Substitutions in a nanobody against a Burkholderiales NUDIX protein

The target is a NUDIX domain-containing protein from Burkholderiales, possibly a single domain of it: MTRMQSVVDVHVLFLNDQNECLFIQRANTGHRDGQYSLVAGHLEPGESIEACAIRESMEEAGVTIAPGTLDFALVMRRDSEQNRISFFLSCRSWEGVLTNMEPHKCSGFVWAKLDYPPAPTVDYVANALERIREGVQLADFKP

The starting binder is a 112-residue nanobody: EVQLVESGGGLVQAGGSLRLSCVASGINSDLGMMAWYRQPPGNERDWVATIYRDLTNYADSVKGRFTVSRDNAKNTLYLQMNSLEPEDTATYYCWDVRREIWGQGTLVTVSS

Computed backbone of the complex, before any changes:
């Protein structure tokens, strides 16, 4: 009997003083290019959820997040071929200036309100933002 | 068990230089994302610098004066501190992001 396997990824909602969230536009990735998403990446072996968020934020946006300053927002199971578990953490405090560190995979950053994300936003990301606004902590998503 | 041990702190006159080291022991893989923080007397820890692969980032108060680097063969993180000012007086800590551990700290005192 084979256990179901899942890919774990972690997303970071950078929230500014005006309650806008940072979106990144995908480019040249082969998947959903031109759509907006969040700073995010896969959990590596032996890595905590917080450590993954901190690492991806430096890698993609060039900022340092201090330990203990991320807040839980949502966990979502994505019922897809990969069977993903997606964590969403919010961040209101960071060191450095948010900078597009991967311009070959990201065409730009934009600030937008959670209830009016840029068009088009990746489907599960748009759903997650709606769930977060509703105060939901656990969601299932089927594309 | 993994430990981080800072060294190289001490007393230095304003305008002087120091190099801090942070040696990671009990590690059997390369260092990942690492950072330097400092805690001035009676204050909270403040971020100083971060290094991840070829990426480095610095607090505005130390840009141009401090340089973070590492030697993966020795599992050692460095902080080169130049043009030291009395405001740089603090206990300096290294932090390993992936392992979520702090060093014990090394004291830097900058006299005017």
């Amino acid at each position: 009997m084979t256990r179901m396997q899942s890919v774990v990824d972690v997303h970071v909602l950078f929230l500014n003083d005006q309650n806008e969230c940072l979106f990144i536009q995908r480019a040249n990735t082969g998947h959903r290019d031109g759509q907006y998403s969040l700073v995010a990446g896969h959990l590596e072996p032996g890595e905590s959820i917080e450590a993954c968020a901190i690492r991806e934020s430096m890698e993609e946006a060039g900022v340092t997040i201090a330990p203990g300053t991320l807040d839980f927002a949502l966990v979502m199971r994505r019922d897809s071929e990969q069977n993903r578990i997606s964590f969403f953490l919010s961040c209101r405090s960071w060191e450095g200036v948010l900078t597009n560190m991967e311009p070959h995979k990201c065409s730009g950053f934009v600030w937008a309100k959670l209830d009016y994300p840029p068009a088009p936003t990746v489907d599960y990301v748009a759903n997650a933002l709606e769930r977060i606004r509703e105060g939901v902590q656990l969601a299932d998503f089927k594309p | 068990e993994v430990q981080l041990v800072e060294s190289g702190g001490g007393l230095v006159q304003a305008g002087g230089s120091l190099r801090l080291s942070c040696v990671a022991s009990g590690i059997n893989s390369d260092l990942g994302m690492m950072a330097w923080y400092r805690q001035p007397p009676g204050n909270e820890r403040d971020w100083v610098a971060t290094i991840y692969r070829d990426l480095t980032n610095y607090a505005d108060s130390v840009k141009g004066r401090f340089t973070v680097s590492r030697d993966n063969a020795k599992n050692t993180l460095y902080l080169q501190m130049n043009s030291l000012e009395p405001e740089d007086t603090a206990t300096y800590y290294c932090w390993d992001v992936r392992r979520e551990i702090w060093g014990q700290g090394t004291l830097v005192t900058v006299s005017s």

The site comprises an acidic loop around target Glu44, a helix carrying target Ile54, Met58 and Glu59, and further loops that include target Thr64 and Met101. The nanobody meets it with all three CDRs and part of its framework. Numbering is sequential along each chain, not by an antibody scheme.

All structures and binding outcomes here are computer predictions, not measurements. Every substitution is in the binder, and each variant is compared with the parent, the best design so far.

1. Problem. In CDR2, Tyr52 lies against target Arg55, Met58 and Glu59, hydrogen bonding to the glutamate, while Leu55 grazes target Met58 and Met101. What do Tyr52Phe and Leu55Val do? Solution. Predicted affinity is much lower. Val55 rests on both methionines, but Phe52 loses the hydrogen bond and binder Val97 leaves target Ala51. The missing hydroxyl is a plausible cause, though it is not tested alone.

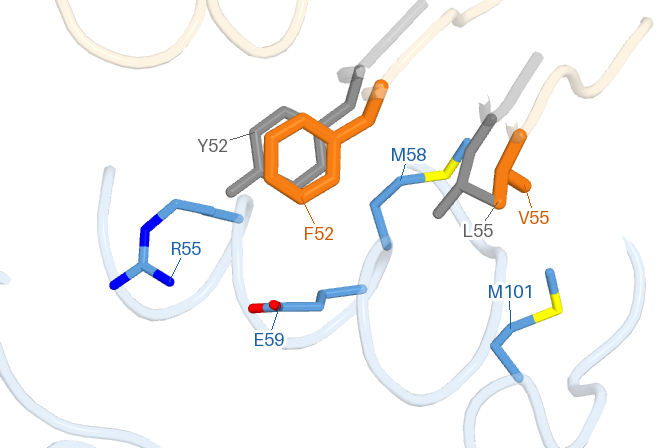
Tyr52Phe and Leu55Val beside target Arg55, Met58, Glu59 and Met101, with old side chains gray, new ones orange and target residues blue. In every panel, a dashed line is a polar contact in that particular model; the discussion ignores those that don't recur across predictions.

2. Problem. Starting from the same contacts, what if Tyr52Phe is paired with Leu55Tyr? Solution. This variant is expected to be a far weaker binder, and it finds no reliable pose. The shared loss of the hydroxyl is again suspect, although a ring at binder position 55 may also fit badly.

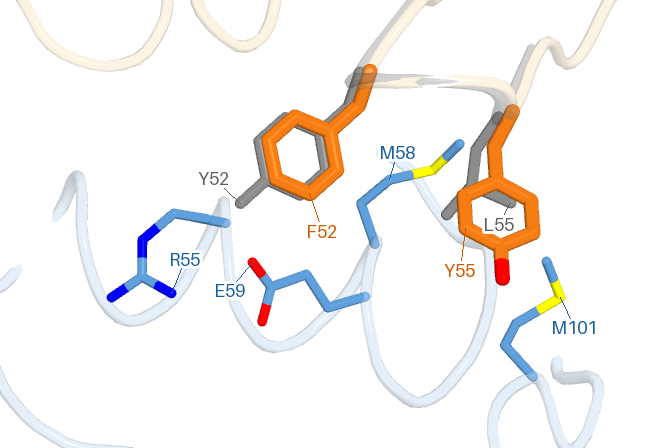
Tyr52Phe and Leu55Tyr with target Arg55, Met58, Glu59 and Met101.

3. Problem. Met33 in CDR1 sits on target Ile54 and Met58, and Arg98 in CDR3 hydrogen bonds to the backbone of target Pro45. How do Met33Trp and Arg98Tyr fare? Solution. They are predicted to weaken binding greatly, leaving the pose uncertain. Either large ring could be responsible.

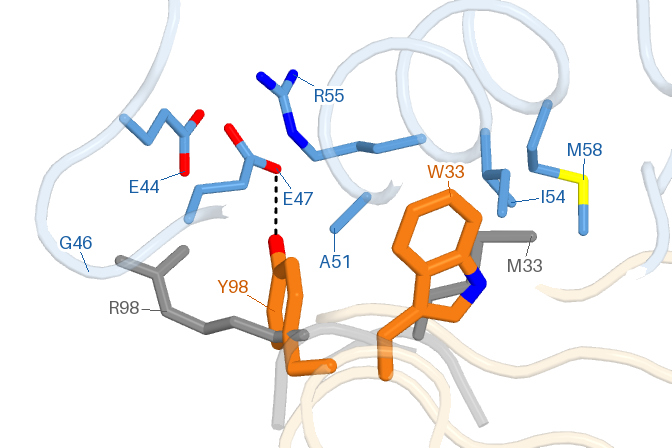
Met33Trp and Arg98Tyr near target Glu44, Glu47, Ile54 and Met58.

4. Problem. Leu55 brushes target Met58 and Met101, and Arg98 holds the target Pro45 backbone. What follows from Leu55Lys with Arg98Lys? Solution. The pair is predicted to be strongly deleterious. Yet Lys55 touches target Met101 and hydrogen bonds to the target Glu59 backbone, while Lys98 keeps the backbone bond and adds target Gly46. These contacts do not explain the loss.

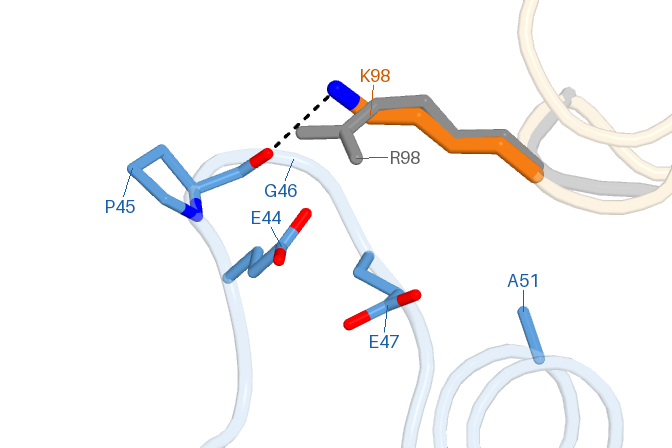
Arg98Lys beside target Glu44, Pro45, Gly46 and Glu47.

5. Problem. Asn57 in CDR2 hydrogen bonds to the backbone of target Gly62. What does Asn57Gln change? Solution. Predicted affinity is higher, and this variant becomes the parent. Gln57 keeps that bond, adds one to target Thr64 and lies against target Met58. The extra methylene probably gives the same amide a more useful reach.

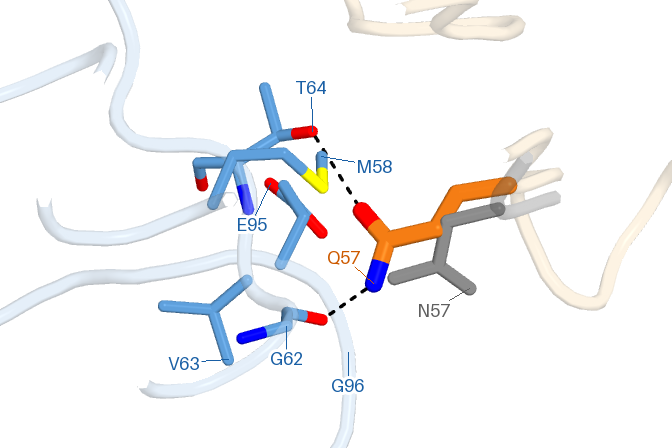
Asn57Gln with target Met58, Gly62 and Thr64.

6. Problem. Leu55 now rests on target Met58 and Met101, and Gln57 spans target Met58, Gly62 and Thr64. What about Leu55Val with Gln57His? Solution. A much weaker binder is expected, with no dependable pose. A rigid imidazole may not follow glutamine's path, but the shorter valine could also contribute.

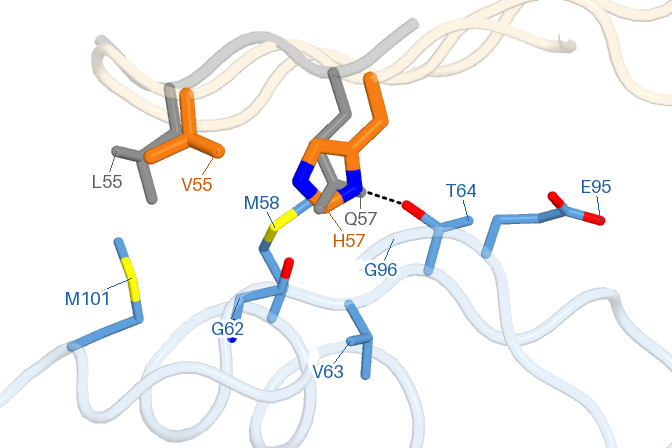
Leu55Val and Gln57His near target Met58, Gly62, Thr64 and Met101.

7. Problem. Arg53 in CDR2 forms a salt bridge with target Glu59, and Leu55 covers target Met58 and Met101. What do Arg53Gly and Leu55Lys do? Solution. Predicted affinity falls sharply. Gly53 makes no lasting contact, Lys55 only skims the surface, and binder Tyr37 and Thr50 lose their packing on target Ala66 and Met58, respectively. Glycine may loosen the loop, and lysine may suit the methionine patch poorly.

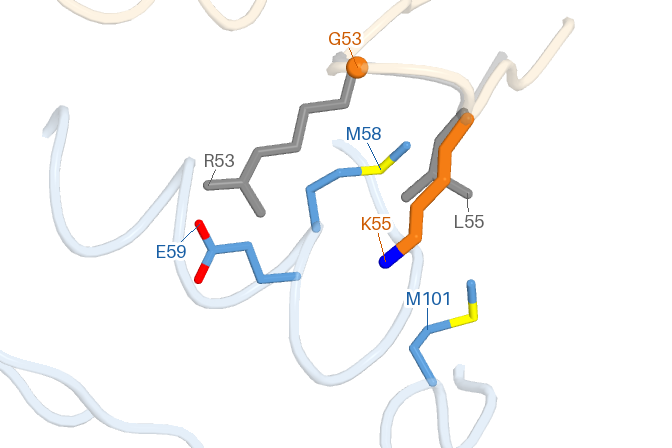
Arg53Gly and Leu55Lys with target Met58, Glu59 and Met101.

8. Problem. Leu55 contacts target Met58 and Met101, whereas Arg99 in CDR3 has no steady partner. How do Leu55Ile and Arg99His fare? Solution. Together they are predicted to be beneficial, and both carry forward. Ile55 keeps only target Met101, His99 remains unengaged, and binder Arg98 gains contact with target Glu47. A subtle shift in the loops is possible, but neither substitution can be credited alone.

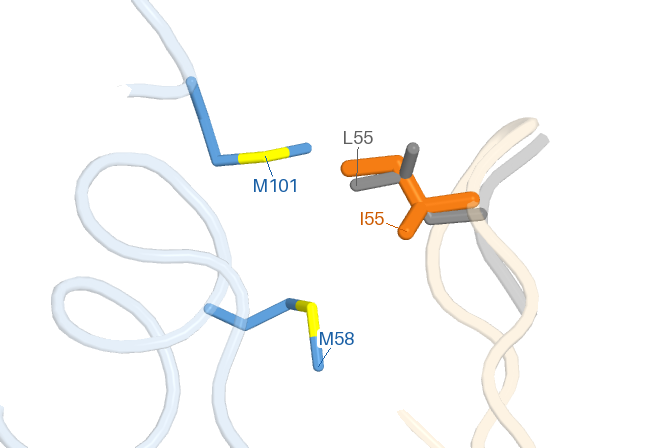
Leu55Ile beside target Met58 and Met101.

9. Problem. In this parent, Arg53 pairs with target Glu59, while Gln57 touches target Met58 and hydrogen bonds to the target Gly62 backbone. What happens with Arg53Lys and Gln57Lys? Solution. The variant is expected to be a stronger binder and becomes the parent. Lys53 only grazes target Glu59, so that salt bridge appears dispensable. Lys57 lies along target Met58, Gly62 and Met101, where its long, positive side chain may offer both packing and attraction to an acidic site.

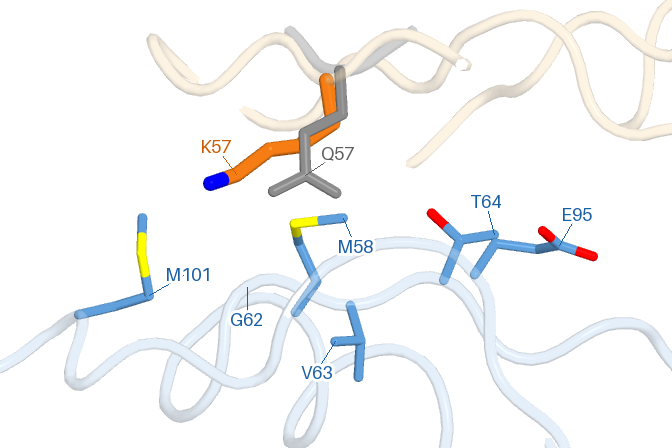
Gln57Lys with target Met58, Gly62, Glu95 and Met101.

10. Problem. With Lys57 against target Met58, Gly62 and Met101, what does Lys57Glu do? Solution. It is predicted to weaken binding. Glu57 loses target Met101 and makes only faint contact with the other two. Shorter reach and a negative charge on an acidic surface are both plausible causes.

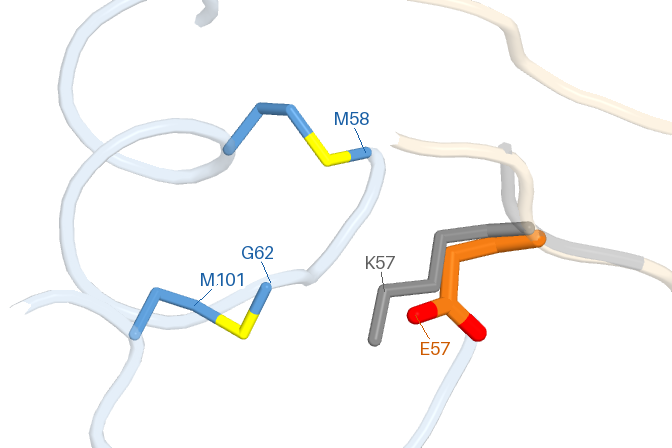
Lys57Glu beside target Met58, Gly62 and Met101.

11. Problem. Met33 rests on target Ile54 and Met58. What is the effect of Met33Val? Solution. It is predicted to be about neutral, and the parent stays. Val33 touches target Arg55 instead, which suggests that methionine's particular contacts are replaceable.

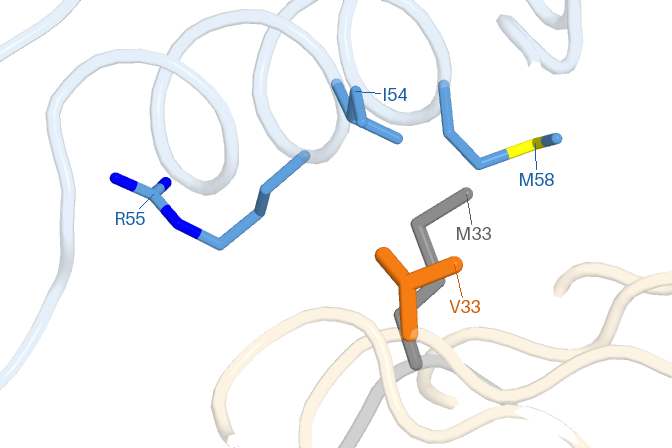
Met33Val with target Ile54, Arg55 and Met58.

12. Problem. Met33 touches target Ile54 and Met58, while Glu100 in CDR3 hydrogen bonds to target Ser48 but lies near the like-charged target Glu50. How do Met33Leu and Glu100Lys fare? Solution. Predicted affinity is lower. Leu33 keeps both contacts, but Lys100 hardly reaches either target residue, and binder Trp95 leaves target Ile54. The lost hydrogen bond may outweigh the relief of repulsion, though leucine could also disturb the packing.

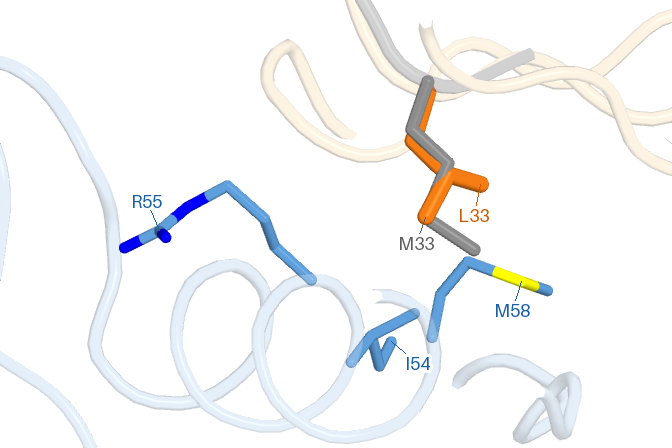
Met33Leu beside target Ile54, Arg55 and Met58.

13. Problem. Tyr52 lies on the target helix, bonded to its Glu59, and Arg98 now adds a salt bridge with target Glu44 to its backbone bond. What of Tyr52Arg with Arg98Ile? Solution. The pair is predicted to be severely deleterious, and no clear pose emerges. Arginine lacks the aromatic ring and isoleucine cannot make those polar contacts, so either could be the cause.

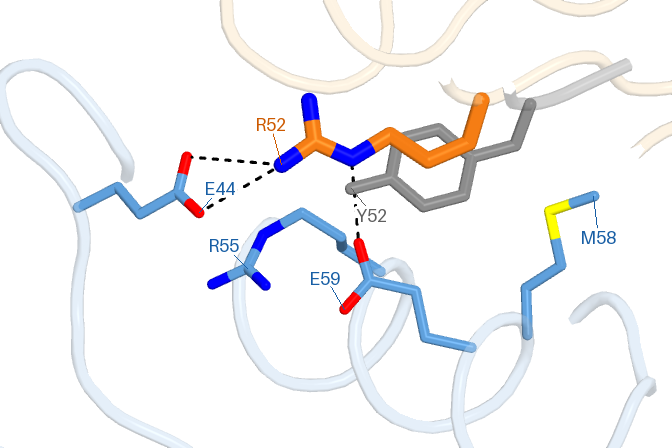
Tyr52Arg with target Glu44, Arg55, Met58 and Glu59.

14. Problem. Val97 in CDR3 nestles against target Ala51 and Ile54. What does Val97His do? Solution. It is predicted to weaken binding greatly. His97 keeps target Ile54 but loses target Ala51, and binder Trp95 also loses its hold on that isoleucine. A larger, polar ring probably disrupts this small hydrophobic cluster.

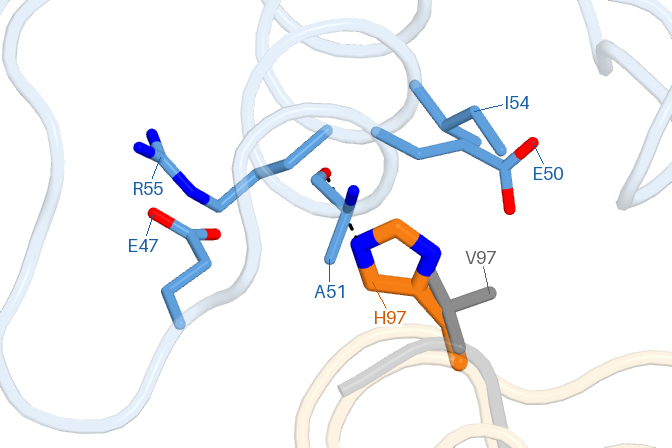
Val97His near target Glu50, Ala51 and Ile54.

15. Problem. Met33 still lies on target Ile54 and Met58. What does Met33Trp do alone? Solution. Predicted affinity is far lower, with no trustworthy pose. Since valine is tolerated, the indole is probably too bulky. This could suffice to explain variant 3, leaving the effect of Arg98Tyr unknown.

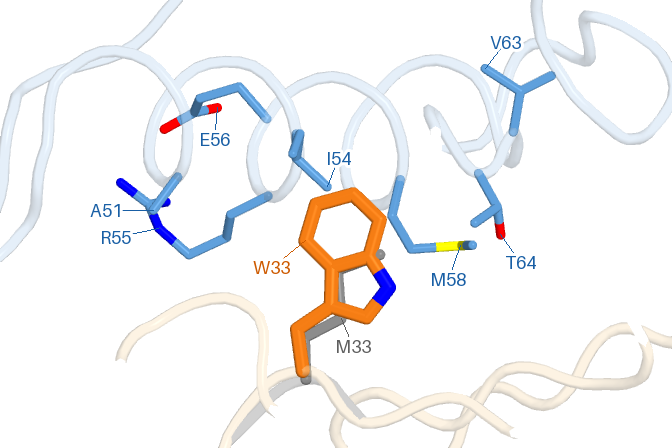
Met33Trp laid onto the parent's pose, with target Ile54, Arg55 and Met58.

The best design overall is variant 9, carrying Arg53Lys, Leu55Ile, Asn57Lys and Arg99His relative to the start. It is expected to be a much stronger binder, and its interface is modelled with confidence: EVQLVESGGGLVQAGGSLRLSCVASGINSDLGMMAWYRQPPGNERDWVATIYKDITKYADSVKGRFTVSRDNAKNTLYLQMNSLEPEDTATYYCWDVRHEIWGQGTLVTVSS

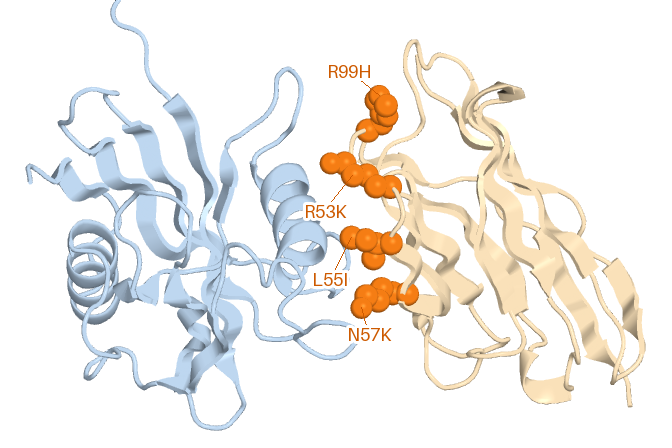
The final complex, with the target pale blue, the binder pale orange and side chains that differ from the start as orange spheres.

What does this target want from a binder? The predictions favor modestly sized hydrophobic side chains against its helix: methionine or valine at binder position 33, and valine at 97, supported by Trp95. At binder position 57 they favor a long, flexible side chain, glutamine over asparagine and lysine over glutamate, with Ile55 nearby covering target Met101.

They also favor keeping binder Tyr52 for target Glu59, Arg98 for target Glu44 and Pro45, and Glu100 for target Ser48, although these were changed only in pairs. Binder Tyr37, Trp47, Thr50 and Trp102 complete the modelled interface but were never varied. The clearest things to avoid in the binder are tryptophan at 33, histidine at 97 and glutamate at 57.